# Varying a minibinder against a cytidylate kinase-like family protein

The surface this binder covers on its target, a cytidylate kinase-like family protein from Gammaproteobacteria, is built from helices, strands and loops. It mixes nonpolar side chains with amides, lysines and glutamates.

Target sequence: MSFLGELFSSRTPDYPPLEADSRAGRKVAEVEHEIQELMHKVKQPLEVVPSDHAAYVFIGKPPKKFGLAWIHDGKVSGFNTLIEEHGVTPAEIEKVTEQLRESYLRHDDANHFTTTIDQRKVVVTASDALEREVHEIIDSIVH

Starting minibinder, 76 residues: SAAKVRLAESGAFLYEFLKQAGSEESIVKYLMYLAKALGLSTEKAIEELERELDPETRRFFREFIRIVREEKARNQ

Co-folded model of the target and the binder:
């Protein structure tokens, strides 16, 4: 039932396929190795917001229930990195999550695509504005 | 409240990630921290929050509280 329930209430509608030679397609290709690394660690759905040699990845079911990972300098980091390396508390993670939720909702009309990496469906959201806002939120914490 | 429900939901997601990549000690430390942040010092507080959670988050919450109780008992 839960698998079928997720299919019938899916957040991954029938988005157009990501073209490899598109701007977003080339950016995803630059970090595909790191996306694969993340996919080995987490089994939840991924929504990738790519940038130049970098990406933010929403994990789960944004905007309701989700986590965040990011790819910078070939390194995959996430909410656990905030706790373990920067001393961020669970209450502060919730505050960050609310900021991210608001940003995600502001860009609901961004262009979305679907691609397949390691036989798993991945949503790609092409939005420089969303990427910039998420970057500012995370950067304010890690710096 | 809605803020506590969202914190519990966020906590559930991070717990799933920590189960895959974290040590048992770091998981317990995180969950003890989360219990403080949610204000879960009494059975009444636990029961009140549990009632507000959806089924998926409630399943996490029961496991979370079990671990917190076991850790508190170990430290007595």
């Amino acid at each position: 039932m839960s698998f079928l329930g997720e299919l019938f209430s899916s957040r991954t509608p029938d988005y157009p396929p990501l073209e490899a030679d598109s701007r977003a397609g080339r950016k995803v290709a630059e970090v595909e190795h790191e996306i694969q690394e993340l996919m080995h660690k987490v089994k939840q759905p991924l929504e990738v917001v790519p940038s130049d040699h970098a990406a933010y990845v929403f994990i789960g079911k944004p905007p309701k229930k989700f986590g965040l990972a990011w790819i910078h300098d070939g390194k995959v980091s996430g909410f656990n990195t905030l706790i373990e390396e920067h001393g961020v508390t669970p209450a502060e993670i919730e505050k960050v999550t609310e900021q991210l939720r608001e940003s995600y909702l502001r860009h609901d009309d961004a262009n979305h695509f679907t691609t397949t990496i390691d036989q798993r469906k991945v949503v790609v959201t092409a939005s420089d504005a969303l990427e910039r806002e998420v970057h500012e939120i995370i950067d304010s914490i890690v710096h | 409240s809605a803020a506590k429900v969202r914190l519990a939901e966020s906590g559930a997601f991070l717990y799933e990630f920590l189960k895959q990549a974290g040590s048992e000690e770091s998981i317990v430390k995180y969950l003890m921290y989360l219990a403080k942040a949610l204000g879960l010092s009494t059975e009444k507080a636990i029961e009140e929050l549990e009632r507000e959670l959806d089924p998926e988050t409630r399943r996490f919450f029961r496991e979370f509280i079990r671990i917190v109780r076991e850790e508190k008992a170990r430290n007595q």

All structures and binding outcomes here are computed rather than measured. Each mutant is made from, and compared with, the best design so far, called the reference. Edits always refer to the binder.

## Mutant 1: L7P

Proline replaces Leu7 in binder helix 1. The starting design cannot be placed reliably on the target, so the leucine's partners are unknown. One would expect this mutant to bind more weakly than the reference. Its placement is also uncertain. Proline lacks the backbone NH that helical hydrogen bonding needs, and may distort the helix.

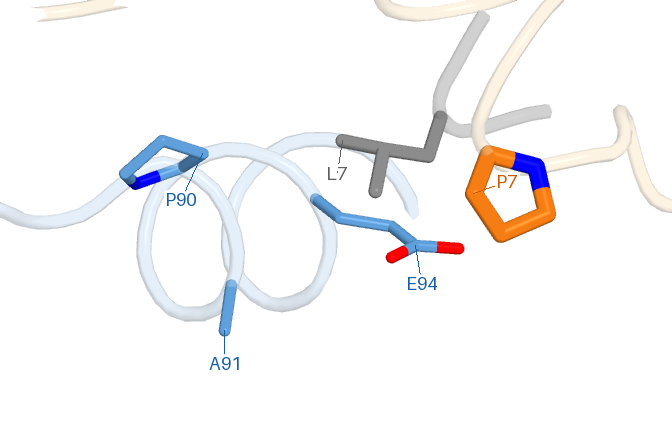
L7P near target Pro90, Ala91 and Glu94, with the old side chain gray, the new one orange and target residues blue. Only one of the repeated predictions is pictured each time, with dashes for its possible hydrogen bonds; the description keeps to bonds found in a majority of the models.

## Mutant 2: Y33S

Tyr33 in binder helix 2, also without assignable contacts, becomes serine. Predicted affinity improves over the reference. The binder now takes a defined position, with Ser33 against the target's Pro90. A small side chain plausibly lets helix 2 approach where a bulky ring would obstruct it. Y33S is carried forward.

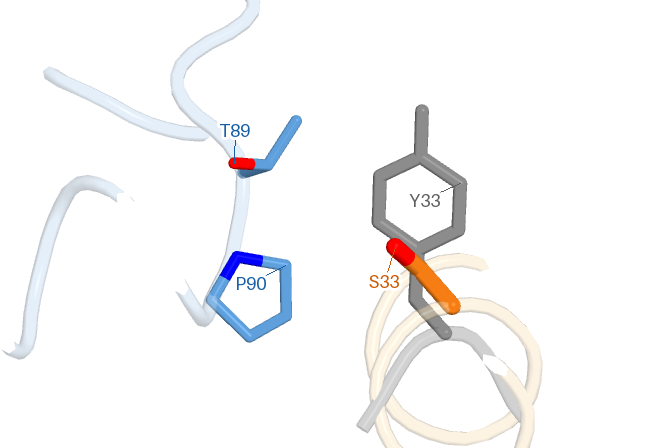
Y33S beside target Thr89 and Pro90.

## Mutant 3: Y30W

The binder's Tyr30, which lies against the target's Ile83 and Pro90, becomes tryptophan. The prediction is that Y30W weakens binding. The complex loses its defined arrangement, perhaps because the larger indole fits poorly against these two nonpolar side chains. Tyrosine stays.

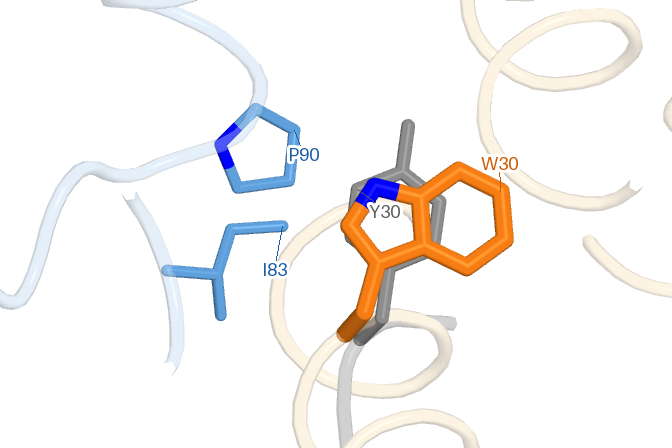
Y30W with target Ile83 and Pro90.

## Mutant 4: G22K/Y30I/T57Q

Three binder residues change together. Gly22, in a loop, grazes target Glu84; Tyr30 covers target Ile83 and Pro90; and Thr57, in helix 4, just reaches target Lys65. As modelled, this mutant binds far less tightly than the reference. No dependable contacts emerge. Loss of the aromatic ring or of the flexible glycine could be responsible, but this mutant cannot separate the edits.

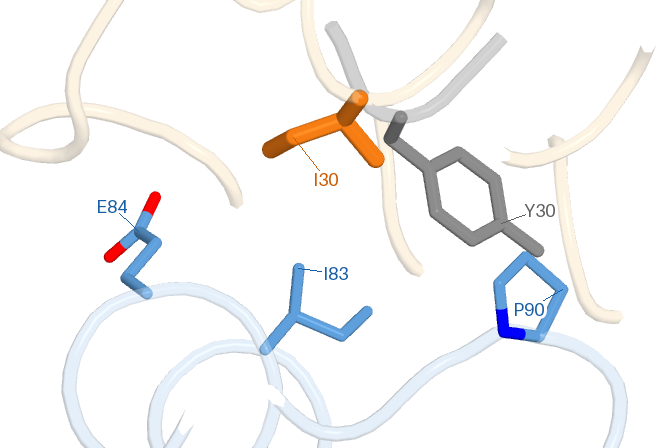
Y30I, overlaid on the reference pose, with target Ile83, Glu84 and Pro90.

## Mutant 5: L34I

Leu34 in binder helix 2 rests on the target's Pro90 and is exchanged for its isomer, isoleucine. Relative to the reference, L34I is predicted to bind far worse. The binder no longer settles in a clear position. Both residues are hydrophobic, so shape is the likely issue: isoleucine branches next to the backbone and suits a helix less well.

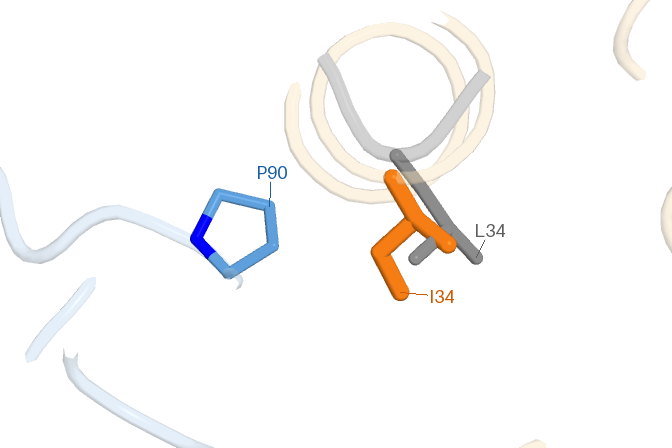
L34I next to target Pro90.

## Mutant 6: G22R

Arginine replaces the binder's loop residue Gly22, which lightly touches target Glu84. One would expect this mutant to bind much more weakly than the reference. Although arginine could in principle pair with glutamate, no reliable complex forms. The loop may need glycine's small size or its freedom to adopt unusual backbone angles.

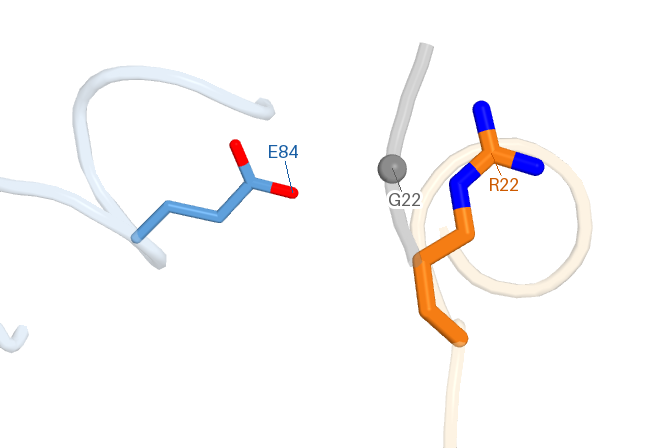
G22R, overlaid on the reference pose, near target Glu84.

## Mutant 7: Y30L

The binder's Tyr30, in contact with target Ile83 and Pro90, now becomes leucine. Predicted affinity declines steeply from the reference, and the new contacts cannot be assigned. Taken with Y30W, this suggests that neither hydrophobicity nor aromaticity alone is enough, and that a flat ring of tyrosine's size fits best.

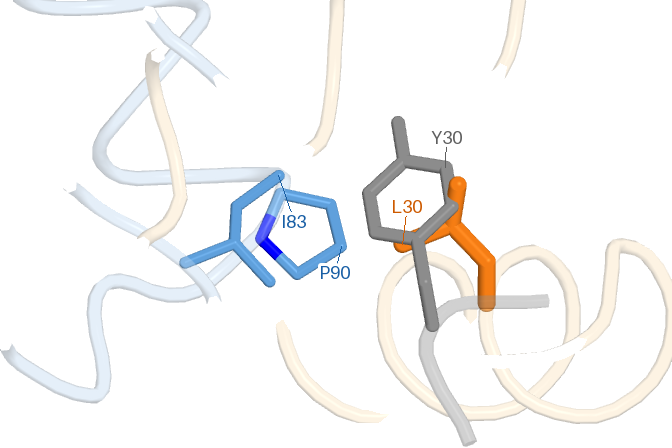
Y30L, overlaid on the reference pose, with target Ile83 and Pro90.

## Mutant 8: R6Y

Tyrosine replaces Arg6 of binder helix 1, which forms salt bridges with the target's Glu94 and Glu98 while lying near the like charge of its Arg101. The expectation is that R6Y weakens binding. The binder's placement becomes uncertain. Losing the salt bridges probably costs more than relieving the repulsion returns.

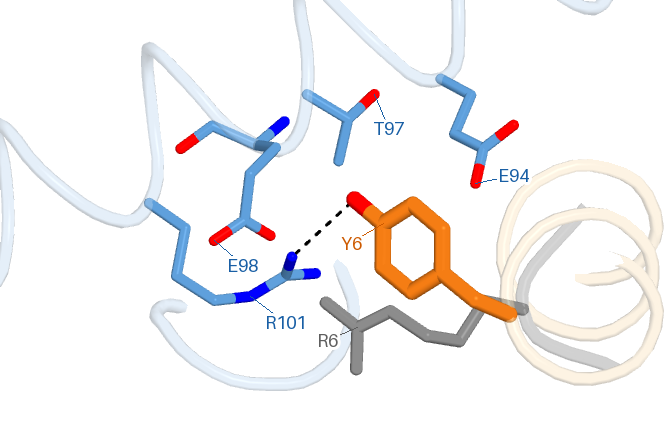
R6Y among target Glu94, Thr97, Glu98 and Arg101.

## Mutant 9: L14T

Leu14 in binder helix 1 presses on a nonpolar cluster of target Phe79, Ile83 and Ile93, and becomes the smaller threonine. As modelled, this mutant binds far more tightly than the reference.

Thr14 only brushes target Ile83 and Ile93, but contacts shift elsewhere. Binder Ser10 meets target Glu94, binder Phe17 trades target Val42 for Phe79, and binder Gln20 gains a hydrogen bond to target Gln44. Removing bulk seems to let the whole helix seat better. L14T joins the reference.

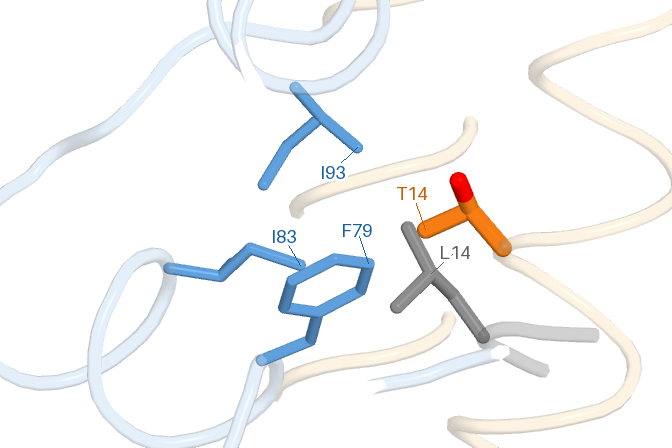
L14T facing target Phe79, Ile83 and Ile93.

## Mutant 10: R6Y

The same edit is made in the new reference, where binder Arg6 only skims target Glu94. Relative to this reference, R6Y is predicted to bind far worse. Yet Tyr6 lies against target Glu94 and forms a hydrogen bond to target Glu98. These contacts do not explain the decline. Arginine stays.

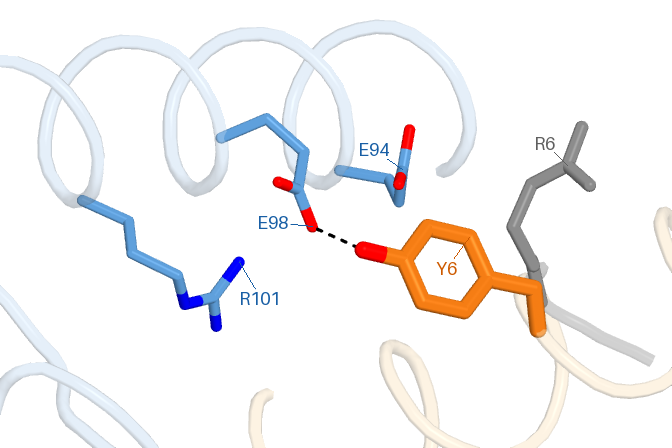
R6Y with target Glu94, Glu98 and Arg101.

## Mutant 11: S33T

Threonine adds a methyl group to the binder's Ser33, which sits on target Pro90. One would expect this mutant to bind more weakly than the reference. Thr33 keeps the proline contact, but the backbone hydrogen bond between binder Ala21 and target Asn80 disappears. Even a little extra bulk may displace the binder, in keeping with the advantage of serine over tyrosine.

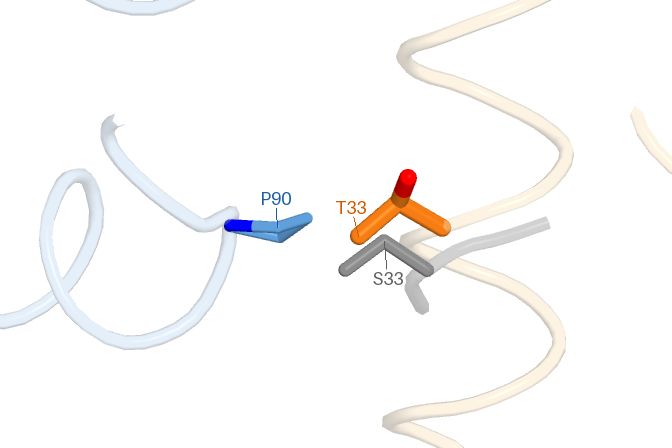
S33T beside target Pro90.

## Mutant 12: A21I

Ala21 in binder helix 1, whose contact is that backbone hydrogen bond to target Asn80, becomes isoleucine. Predicted affinity improves over the reference. Ile21 preserves the bond and also leans on target Lys41 and Asn80, while binder Phe17 gains contact with target Leu68. The larger side chain probably fills space that alanine leaves open. A21I is kept.

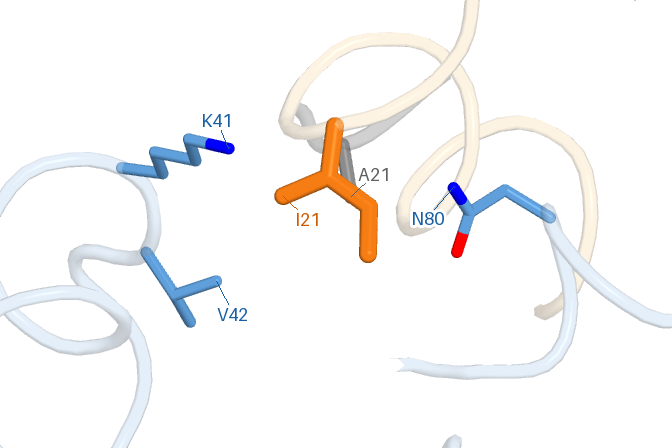
A21I with target Lys41, Val42 and Asn80.

## Mutant 13: L7M

Methionine replaces the binder's Leu7, which now rests against target Pro90 and Glu94. The prediction is that L7M weakens binding. Met7 touches target Ala91 instead of those two partners. Its flexible, unbranched chain may cover this spot less snugly than leucine does.

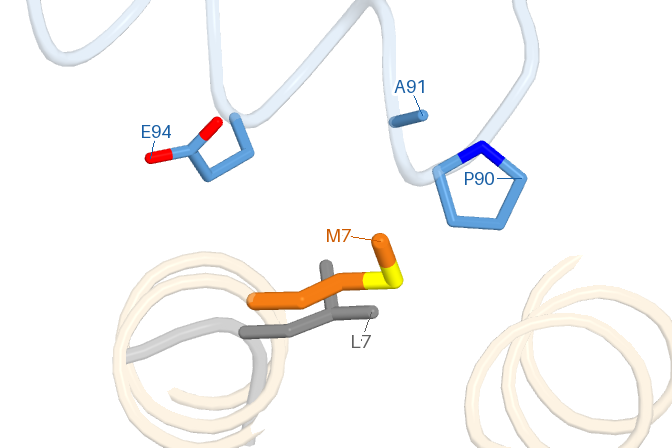
L7M near target Pro90, Ala91 and Glu94.

## Mutant 14: F13T

Phe13 in binder helix 1 lies against the target's Lys65 and becomes threonine. As modelled, this mutant binds more tightly than the reference. Thr13 retains the lysine contact and also reaches target Phe66. A compact side chain may allow a closer approach to this stretch of loop and strand. F13T is carried forward.

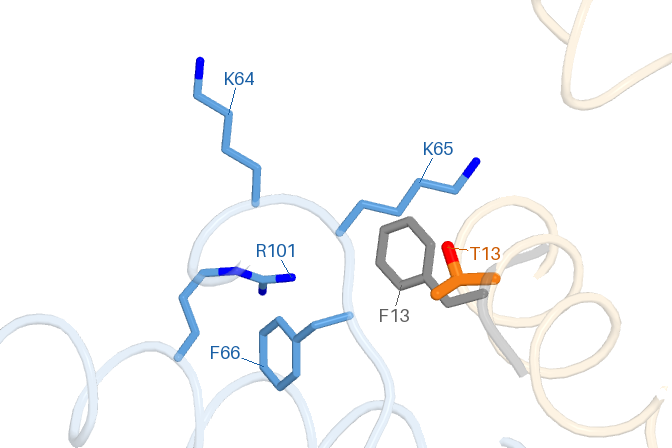
F13T with target Lys64, Lys65, Phe66 and Arg101.

## Mutant 15: L7K/S10R/Y30M

In the reference, binder Leu7 contacts target Pro90 and Glu94, binder Ser10 contacts the same glutamate, and binder Tyr30 spans target Ile83 and Pro90. They become lysine, arginine and methionine, respectively. Relative to the reference, the combination is expected to bind far worse. It has no trustworthy placement, despite offering positive charges near a glutamate. Earlier results make the lost tyrosine and leucine suspects, but no edit is isolated.

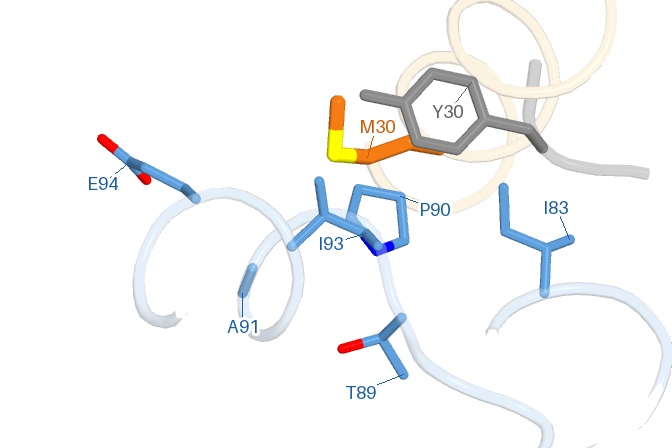
Y30M, overlaid on the reference pose, with target residues including Ile83, Pro90 and Glu94.

## Mutant 16: E16T/S26T/S33A

Glu16 in binder helix 1 grazes target Gln44. In binder helix 2, Ser26 touches and hydrogen-bonds to target Glu84, and Ser33 sits on target Pro90. The first two become threonine and the third alanine. One would expect this mutant to bind more tightly than the reference.

Thr16 and Ala33 keep their predecessors' contacts. Thr26 retains the hydrogen bond and now nestles against target Asn80 and Ile83. Its added methyl group may help, as may alanine's preference for helices, but the credit cannot be divided. All three edits are kept.

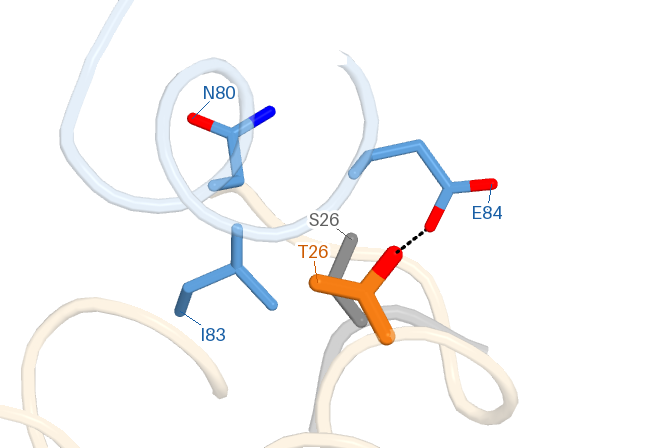
S26T with target Asn80, Ile83 and Glu84.

## Mutant 17: Q20H

Histidine replaces Gln20 of binder helix 1. The glutamine engages a target loop, touching Val42 and forming hydrogen bonds to Gln44 and the backbone of Lys43. Predicted affinity falls sharply from the reference, and the complex is no longer well defined. A rigid imidazole probably cannot reproduce the reach and hydrogen-bond geometry of the amide.

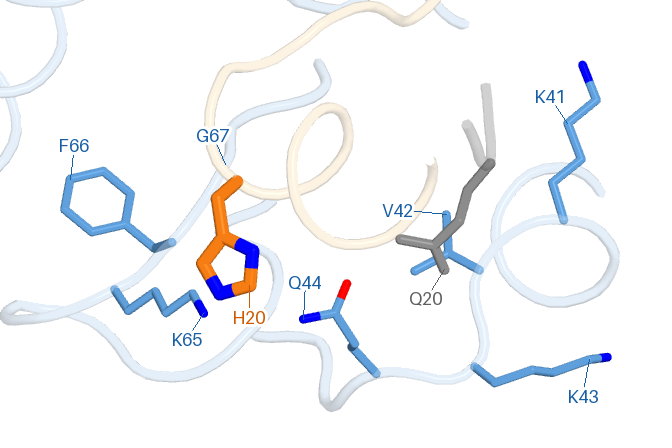
Q20H, overlaid on the reference pose, with target residues including Val42, Lys43 and Gln44.

## Mutant 18: L18T

Leu18 in binder helix 1, which lies against target Asn80 and Ile83, becomes threonine. The expectation is that L18T greatly weakens binding. The binder cannot be positioned with confidence. Threonine is probably too short and polar to replace this packing, even though the same substitution is favored one helical turn away, at position 14.

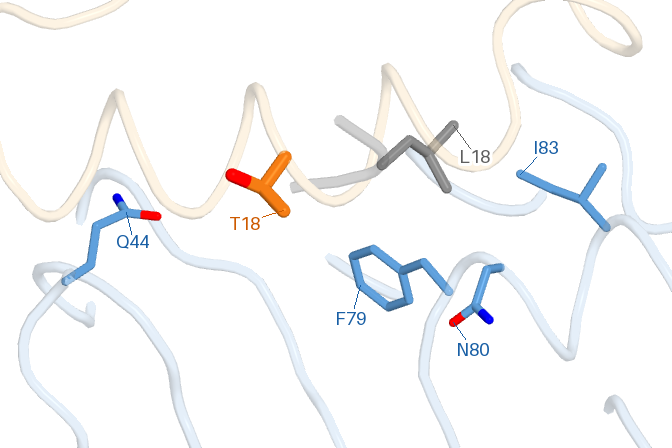
L18T, overlaid on the reference pose, with target Gln44, Phe79, Asn80 and Ile83.

## Mutant 19: R6I/K29I/L34F

The binder's Arg6 skims target Glu94, its Lys29 lies along target Ile83 and hydrogen-bonds to that residue's backbone, and its Leu34 rests on target Pro90. Both charged residues become isoleucine, and the leucine becomes phenylalanine. As modelled, this mutant binds far less tightly than the reference. Its contacts are unresolved. Loss of the lysine's hydrogen bond or crowding at the proline could contribute, though neither is tested alone.

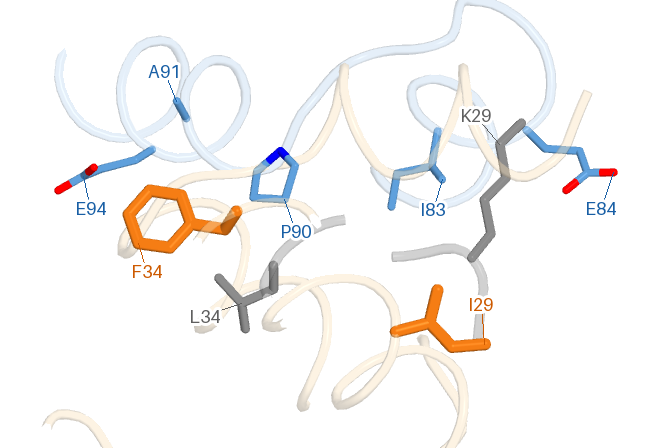
K29I/L34F, overlaid on the reference pose, with target Ile83, Glu84, Pro90, Ala91 and Glu94.

## The best design

Mutant 16 ranks highest. It differs from the start by F13T/L14T/E16T/A21I/S26T/Y33A, has a confidently modelled interface, and is predicted to bind far better.

Final sequence: SAAKVRLAESGATTYTFLKQIGSEETIVKYLMALAKALGLSTEKAIEELERELDPETRRFFREFIRIVREEKARNQ

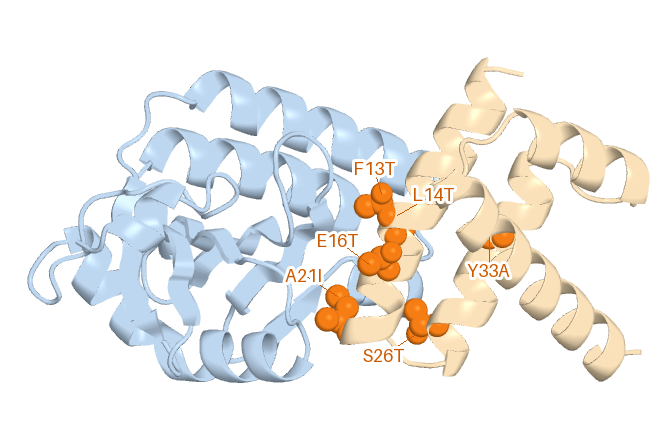
The final complex, with the target pale blue, the binder pale orange and side chains that differ from the start as orange spheres.

## What this target wants from a binder

The predictions favor closely fitted nonpolar side chains around the target's Ile83 and Pro90. The binder's Tyr30 spans both, its Leu18 covers the isoleucine, and its Leu7 and Leu34 meet the proline. Beside them, position 33 does best with a small residue, serine or alanine.

Along binder helix 1, the predictions favor compact threonines at 13 and 14 and the larger isoleucine at 21. In the final model, binder Phe17 lies against the target's strand residues Ile59 and Gly67.

Polar contacts complete the modelled interface. Binder Gln20 forms hydrogen bonds with target Lys43 and Gln44, and the binder's Ile21 backbone, Thr26 and Lys29 do so with target Asn80, Glu84 and Ile83, respectively. Binder Glu56 adds a salt bridge to target Lys65, although no mutant tests it. Arginine is preferred to tyrosine at binder position 6, and glycine to arginine at 22.

The predictions argue against proline or methionine at binder position 7, added bulk at 33, shortening Leu18 and replacing the amide of Gln20. Around the target's Pro90, even conservative edits such as L34I and Y30W are disfavored, which suggests that a side chain there must match in shape as well as in hydrophobicity.